# An antibody Fv at the surface of a Bacillaceae PepSY domain protein

Target, a PepSY domain-containing protein from Bacillaceae: MAWKKWLVGVAVGAAAVCAIRAASRPALLPPEKALAMAKQSLSGTRPIRGSWIQSAPERYEKNGLTYTVYRGGICRDDRDDEFWVNAYTGTIVDTKPL

Starting antibody Fv: VH: EVQLVQSGPELKKPGASVKVSCKASGYTFTHKAMNWVRQAPGQGLEWMGWIAGGTGAPTYADDFKGRFVFSLDTSVSTAYLQISSLKAEDTAVYYCERMFSPGNWGQGTLVTVSS VL: DIQVTQSPSSLSASVGDRVTITCITSTDVYNGLNWYQQKPGKVPKLLISGADLLEPGVPSRFSGSGSGTDFTLTISSLQPEDVATYYCLQIYNMLRTFGQGTKVEIK

Predicted structure:
């Protein structure tokens, strides 16, 4: 198991990766923008009569992946849904009947 | 048409329990959340919380965490509010409601707690 | 916690008067505010959703306006059947908050 081949390169690479991650980390979407994007994704042709979003982001696990999300809800004439929208991208991570 | 029909008025003594029912019809029960609202005599409306129609998961306002329990029986499209250890200040009309458009209110259930 | 302050607490006006009721929220709720009417001895009724969307069957003399923190319900010409208590409700987050109510009476 001793293929410690990457000593200096790995250390440099790890530091560079950390620095690249820190420098390129996207900013959180404002909750109101994330809500607007979620409503657009979930509306389709069905009217949305009410909506809400929690302004504090939270962690949400789905399919073994962990996301930073805003939790919210939409109310339509026929059904209410709870949603989790990716706080960085505005894409829907999950929905459940409310 | 959507209807929410609540159980009749209750007269209880302090320390007792009560269970108010709210039977829904005219829509897919598991698709819409149910709100509970309290109105003490001569007072304003007070939001108590809601229960998710699909999961049955409740959310309570802070003042209603503890003695107040929401539940569902989806087989009969009925929501319940149970209040334990009743106090005189629990005297109120209790409404079930779908609070978003199109919202419907139950007719209200008067719970009177008297020594 | 989002606080909602409704004003006035009561008002008295003549038939035909323009009536204005105000709700102010402690934080930005965007368009997340509904208006309700409760006539004496009756259940509450949703009038306006999403700050300005008039519900089906509600007379056109009712209108809602505002966004953010300042919201107004207007009755353009008060009618005898409008005697009621009016409530706003913020719906922006999971924890809803009613205003204290505005009792409207006819002189």
């Amino acid at each position: 198991m001793a293929w410690k081949k990457w000593l200096v390169g790995v250390a440099v690479g790890a530091a560079a990766v950390c620095a690249i991650r820190a420098a390129s980390r996207p900013a959180l979407l404002p909750p109101e923008k994330a809500l607007a994007m979620a409503k657009q994704s979930l509306s389709g042709t069905r009217p949305i009569r009410g909506s809400w979003i929690q302004s504090a982001p939270e962690r949400y696990e789905k399919n073994g992946l962990t996301y930073t999300v805003y939790r919210g809800g939409i109310c339509r004439d026929d059904r209410d849904d709870e949603f989790w929208v990716n706080a960085y991208t505005g894409t829907i991570v999950d929905t459940k009947p409310l | 048409e959507v209807q929410l029909v609540q159980s009749g008025p209750e007269l209880k003594k302090p320390g007792a329990s009560v269970k108010v029912s709210c039977k829904a019809s005219g829509y897919t029960f598991t698709h819409k959340a149910m709100n509970w609202v309290r109105q003490a005599p001569g007072q304003g409306l007070e939001w108590m919380g809601w229960i998710a129609g699909g999961t049955g998961a409740p959310t309570y306002a802070d003042d209603f965490k503890g003695r107040f329990v929401f539940s569902l029986d989806t087989s009969v499209s009925t929501a319940y509010l149970q209040i334990s250890s009743l106090k005189a200040e629990d005297t109120a009309v209790y409404y079930c409601e779908r609070m978003f458009s199109p919202g419907n209110w139950g007719q209200g259930t008067l719970v009177t707690v008297s020594s | 916690d989002i606080q909602v302050t409704q004003s006035p607490s009561s008002l008295s006006a003549s038939v035909g008067d323009r009536v204005t009721i105000t709700c102010i929220t402690s934080t930005d709720v965007y368009n997340g505010l509904n208006w309700y009417q409760q006539k004496p001895g009756k259940v509450p009724k949703l009038l306006i959703s999403g700050a300005d969307l008039l519900e089906p069957g509600v007379p056109s003399r009712f209108s809602g306006s505002g966004s953010g923190t300042d919201f107004t319900l207007t009755i353009s010409s008060l009618q005898p059947e409008d005697v009621a208590t009016y409530y706003c409700l913020q719906i922006y987050n999971m924890l809803r908050t009613f205003g204290q109510g505005t009792k409207v009476e006819i002189k």

The site spans a helix bearing Glu32, a strand from Arg49 to Ile53, the strand and loop from Cys75 to Asp80, and the terminal Leu98. Antibody residues are marked heavy or light and numbered sequentially along each chain; unmarked residues belong to the target. Every structure, and every gain, loss or tie described here, is computed rather than measured.

## The CDR1 and CDR3 loops

Round 1 introduces heavy p.Ser101Gly + light p.Asp28Arg, and the predicted effect on binding is strongly favorable. Heavy position 101 only grazes Asp77 before and after, and light position 28 holds no stable contact in either form, although light Ser49 gains a hydrogen bond to Arg49. These contacts do little to explain so large a gain. The variant becomes the current lead.

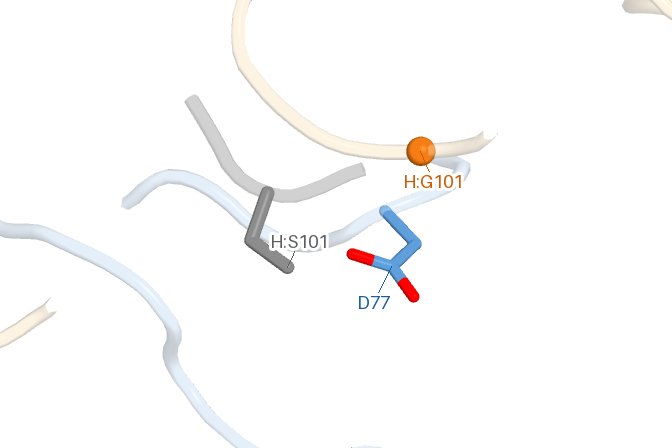
Heavy p.Ser101Gly near Asp77, with the old binder laid onto the new pose, the old side chain gray, the new one orange and target residues blue. Throughout, dashed lines are the polar contacts of just the one model drawn; a bond that most other predictions lack is treated as absent in the text.

With heavy p.His31Glu + p.Lys32Pro in round 2, engagement with the target likely fades sharply. In the current lead, heavy His31 hydrogen-bonds to Arg79, while heavy Lys32 bonds to the Arg76 backbone and forms a salt bridge with Asp80. The variant cannot be placed reliably, perhaps because proline removes that charge and constrains the loop.

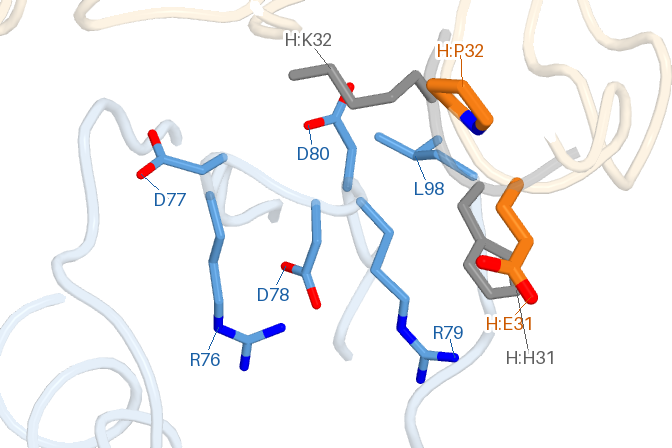
Heavy p.His31Glu + p.Lys32Pro beside Arg76 to Asp80 and Leu98.

For round 3, heavy p.Phe100Gly + light p.Tyr92Arg, the computed change in binding is a large decrease. Heavy Phe100 rests against Arg49, Gly50 and Cys75, whereas glycine scarcely reaches Cys75. Light Arg92 keeps the backbone bond to Ile53 and adds a salt bridge to Glu32, apparently too little to offset the loss of two aromatic rings.

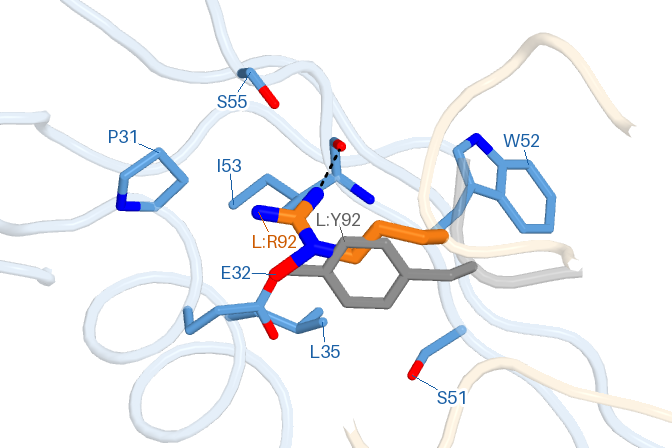
Light p.Tyr92Arg among Glu32, Leu35, Trp52 and Ile53.

Round 4 brings heavy p.Ala33Thr + light p.Tyr30Gly, and the prediction is better binding. Threonine keeps alanine's backbone bond to Asp80, adding packing and a hydroxyl hydrogen bond there. Light position 30 largely withdraws from Glu32, which now forms a salt bridge with light Arg28 and a bond from its backbone to light Tyr92. Removing the ring may make room for these partners. Both edits join the current lead.

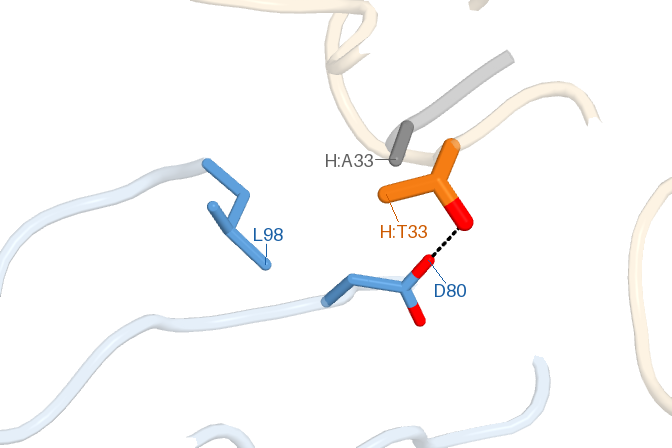
Heavy p.Ala33Thr beside Asp80 and Leu98.

In round 5, heavy p.Phe100Leu + light p.Asn31Lys is modelled as highly detrimental. Leucine retains Arg49 but loses Gly50 and Cys75, suggesting that a branched side chain covers this patch less well than a flat ring. Light position 31 gives up only a faint contact with Lys39.

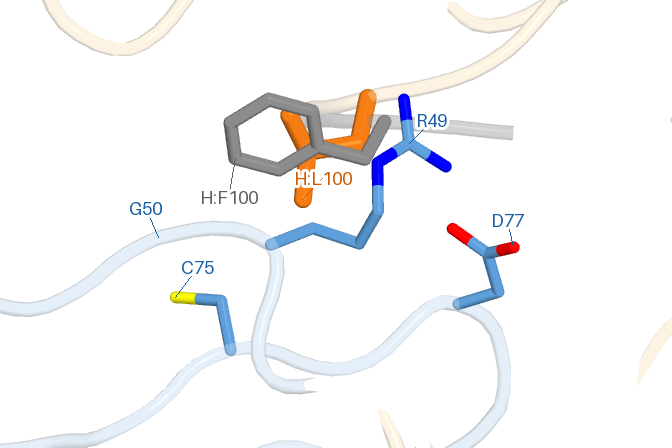
Heavy p.Phe100Leu near Arg49, Gly50, Cys75 and Asp77.

One would expect the round 6 variant, heavy p.Lys32Ser + light p.Met94Ile, to bind more weakly than the current lead. Serine, short and uncharged, loses the Asp80 salt bridge and the Arg76 backbone bond. Isoleucine still lies against Trp52 and Gln54 but misses Arg71, which the longer methionine reaches.

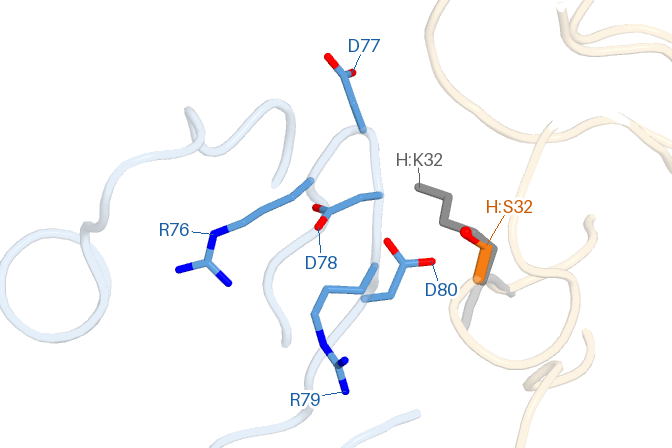
Heavy p.Lys32Ser facing Arg76 to Asp80.

## The target's C-terminus and the light-chain face

Round 7 tests heavy p.Gly54Arg + light p.Glu55Lys, with an unfavorable predicted effect. Heavy Arg54 preserves the backbone bond to Leu98 and adds contacts with Pro97. The charge reversal at light position 55, however, removes a salt bridge with Arg49, a plausible source of the loss.

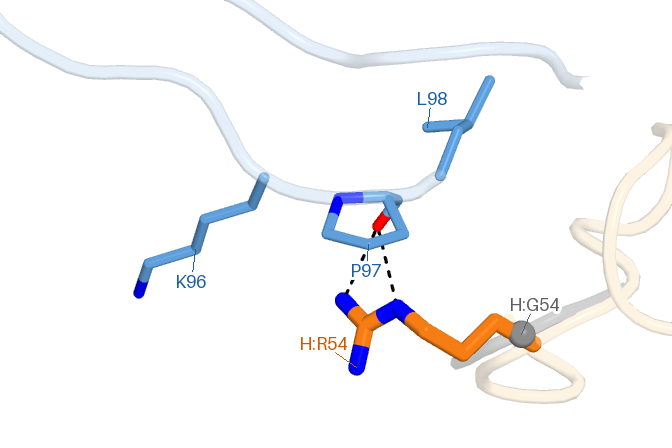
Heavy p.Gly54Arg beside Lys96, Pro97 and Leu98.

With light p.Gly30Phe + p.Tyr92Leu in round 8, engagement likely weakens greatly. Phenylalanine restores packing against Glu32. Leucine keeps only the backbone bond to Ile53, losing tyrosine's hydrogen bond to the Glu32 backbone and its packing across Glu32, Leu35 and Ile53. Tyrosine seems better shaped to span helix and strand.

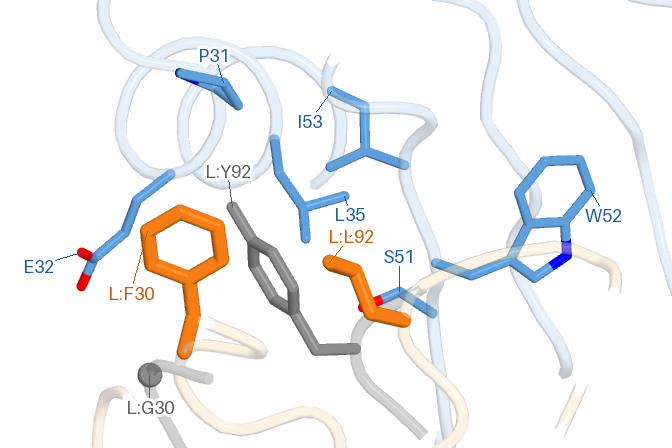
Light p.Gly30Phe + p.Tyr92Leu near Glu32, Leu35 and Ile53.

For round 9, light p.Ile91Arg + p.Asn93Asp, the computed change is an increase in binding. Both positions merely brush the stretch from Arg49 to Ser55, before and after, while heavy His31 gains a distant bond to the Asp78 backbone. The contacts leave the gain largely unexplained. This variant becomes the current lead.

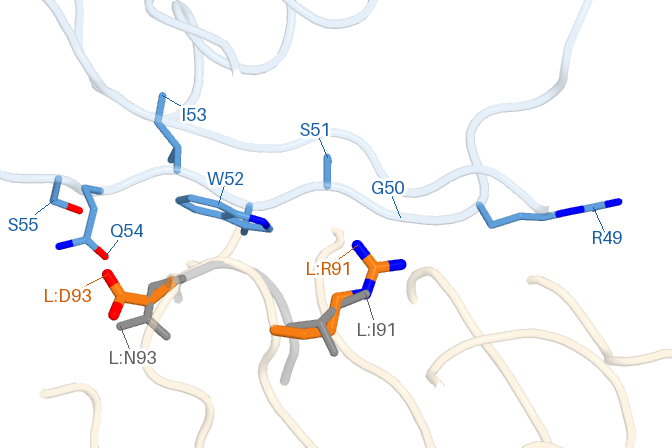
Light p.Ile91Arg + p.Asn93Asp along Arg49 to Ser55.

## Around Glu32 and the Arg76–Asp80 segment

Round 10 makes heavy p.His31Phe + light p.Gly30Ala, and the prediction is essentially no difference. Phenylalanine gives up histidine's hydrogen bonds to Asp78 and Arg79 but lies against both and keeps the backbone bond to Asp80. Alanine adds packing on Glu32, and the light Glu55 bridge to Arg49 reappears. Gains and losses may cancel, and the current lead stays.

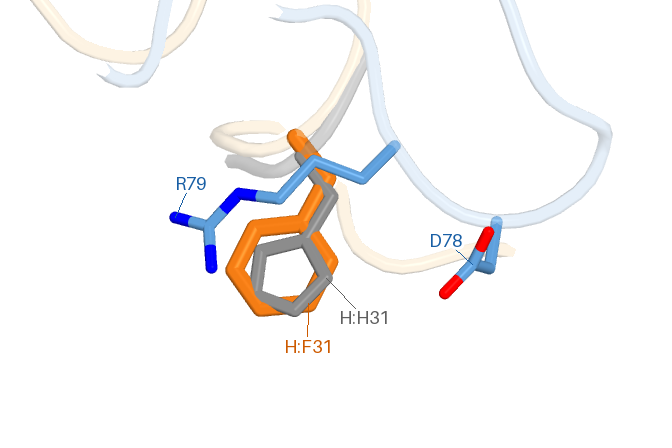
Heavy p.His31Phe beside Asp78 and Arg79.

In round 11, light p.Arg28Lys + p.Gly30Phe is modelled as detrimental. Phenylalanine again meets Glu32, but lysine fails to hold arginine's salt bridge to it. Positive charge alone appears insufficient, though the neighboring ring could also interfere.

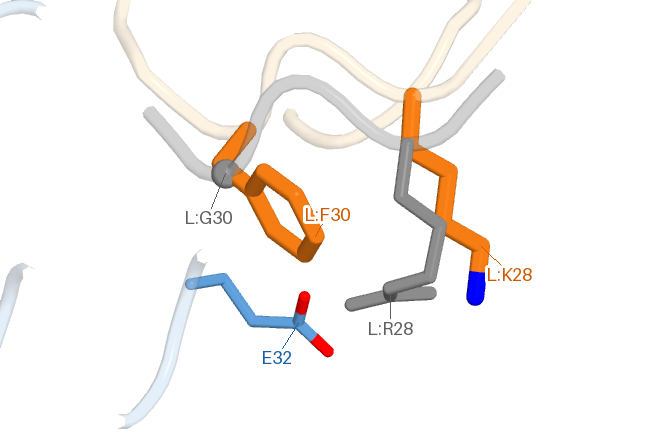
Light p.Arg28Lys + p.Gly30Phe near Glu32.

One would expect the round 12 variant, heavy p.Lys32Arg + p.Trp50Tyr, to bind far more weakly. Arginine keeps the Asp80 bridge and Arg76 bond and adds one to the Asp77 backbone, although heavy Thr33 stops packing against Asp80. The smaller tyrosine nearly loses the tryptophan's contact with Trp52. That may be the greater cost, but the edits are not separated.

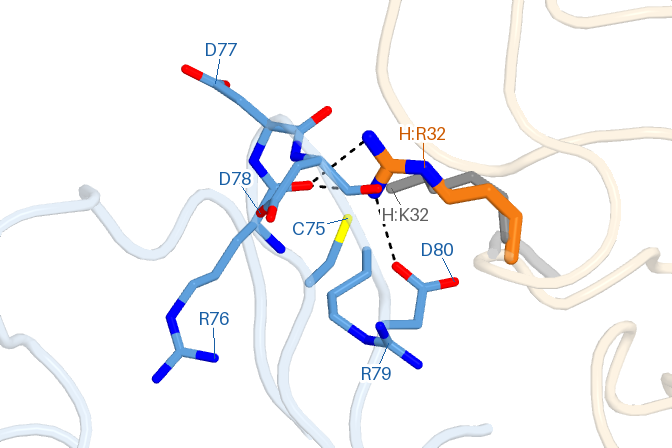
Heavy p.Lys32Arg beside Cys75 to Asp80.

Round 13 applies heavy p.Thr30Ile + light p.Arg28Lys, and the predicted effect is unfavorable. Heavy position 30 only skims Leu98 either way. Lysine again loses the Glu32 bridge, now without a ring nearby, which suggests that arginine's reach and broad guanidinium group matter.

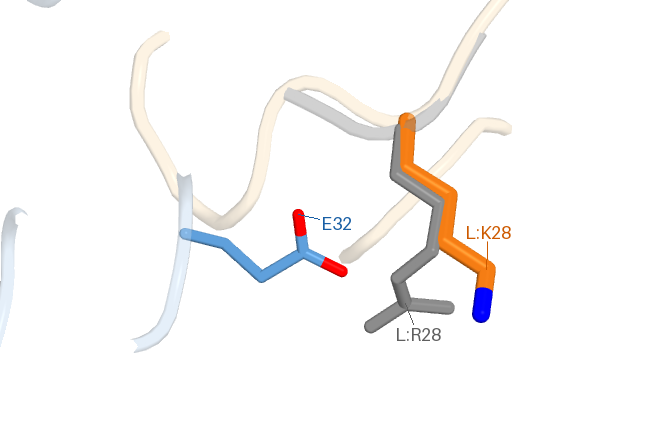
Light p.Arg28Lys near Glu32.

## The heavy-chain loops from Arg49 to Leu98

With heavy p.Phe100Leu + light p.Gly30Gln in round 14, engagement likely falls steeply. Glutamine adds packing against Glu32, while leucine this time retains Cys75 and loses Arg49 and Gly50. In neither of its poses does leucine cover the whole patch.

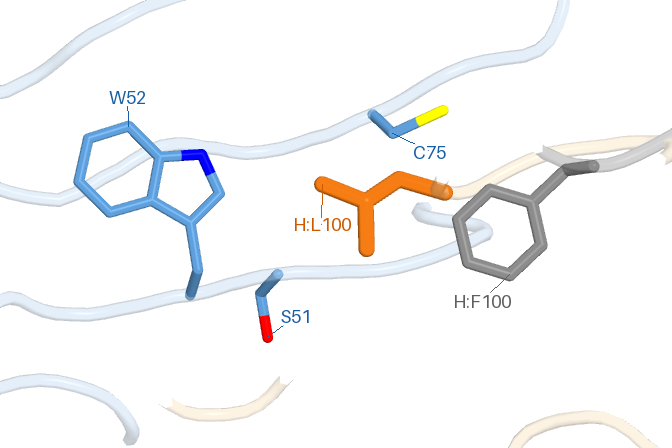
Heavy p.Phe100Leu near Ser51, Trp52 and Cys75, with the old binder laid onto the new pose.

For round 15, heavy p.Thr30Arg + p.Lys32Asn, the computed change is a large decrease in binding. Arginine stays as marginal to Leu98 as threonine. Asparagine bonds to the Asp78 backbone but forfeits lysine's Asp80 bridge, Arg76 bond and packing, probably a poor exchange beside this acidic loop.

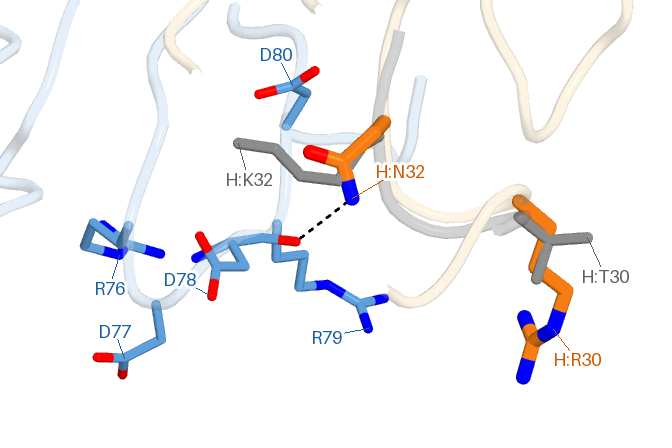
Heavy p.Thr30Arg + p.Lys32Asn near Arg76 to Asp80.

Round 16 makes heavy p.Gly54Ala + p.Phe100Trp, and the prediction is about the same binding. Alanine keeps the Leu98 backbone bond and adds packing with Pro97 and Leu98. Tryptophan covers Arg49, Gly50 and Cys75 as phenylalanine does, consistent with a preference for an aromatic face. The current lead stays.

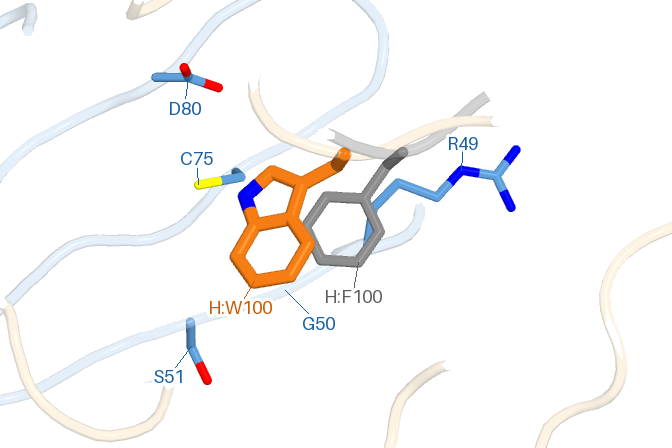
Heavy p.Phe100Trp against Arg49, Gly50 and Cys75.

## What the target asks of a binder

The best design is that of round 9, carrying heavy p.Ala33Thr + p.Ser101Gly and light p.Asp28Arg + p.Tyr30Gly + p.Ile91Arg + p.Asn93Asp. It is predicted to bind far better than the start, with a confidently modelled interface.

Final Fv: VH: EVQLVQSGPELKKPGASVKVSCKASGYTFTHKTMNWVRQAPGQGLEWMGWIAGGTGAPTYADDFKGRFVFSLDTSVSTAYLQISSLKAEDTAVYYCERMFGPGNWGQGTLVTVSS VL: DIQVTQSPSSLSASVGDRVTITCITSTRVGNGLNWYQQKPGKVPKLLISGADLLEPGVPSRFSGSGSGTDFTLTISSLQPEDVATYYCLQRYDMLRTFGQGTKVEIK

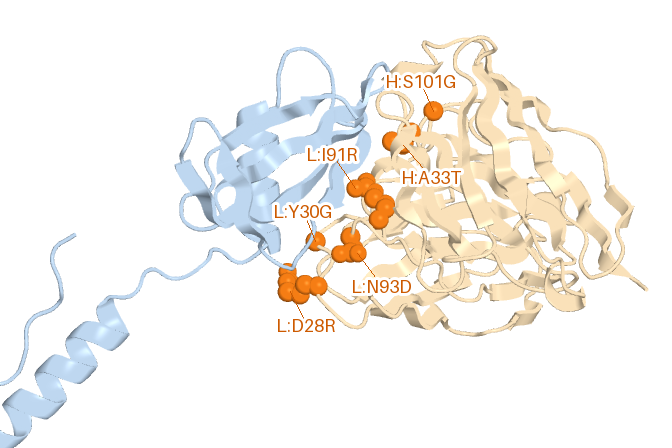
The whole final complex, with the target pale blue, the binder pale orange and side chains that differ from the start as orange spheres.

Because the edits come in pairs, the preference at each position is an inference. On the heavy chain, the predictions favor Lys32 and the small hydroxyl side chain of Thr33 at Asp80, the broad ring of Trp50 at Trp52, and phenylalanine or tryptophan at position 100 over Arg49, Gly50 and Cys75. Heavy position 31 appears to accept histidine or phenylalanine, and heavy position 54 glycine or alanine.

On the light chain, they favor Arg28 at Glu32 with a small residue at position 30, Tyr92 spanning Glu32, Leu35 and Ile53, the long Met94 reaching Arg71, and the acidic Glu55 near Arg49. They disfavor replacing heavy Lys32, shrinking the interface aromatics, substituting lysine at light position 28 or 55, and returning bulk to light position 30.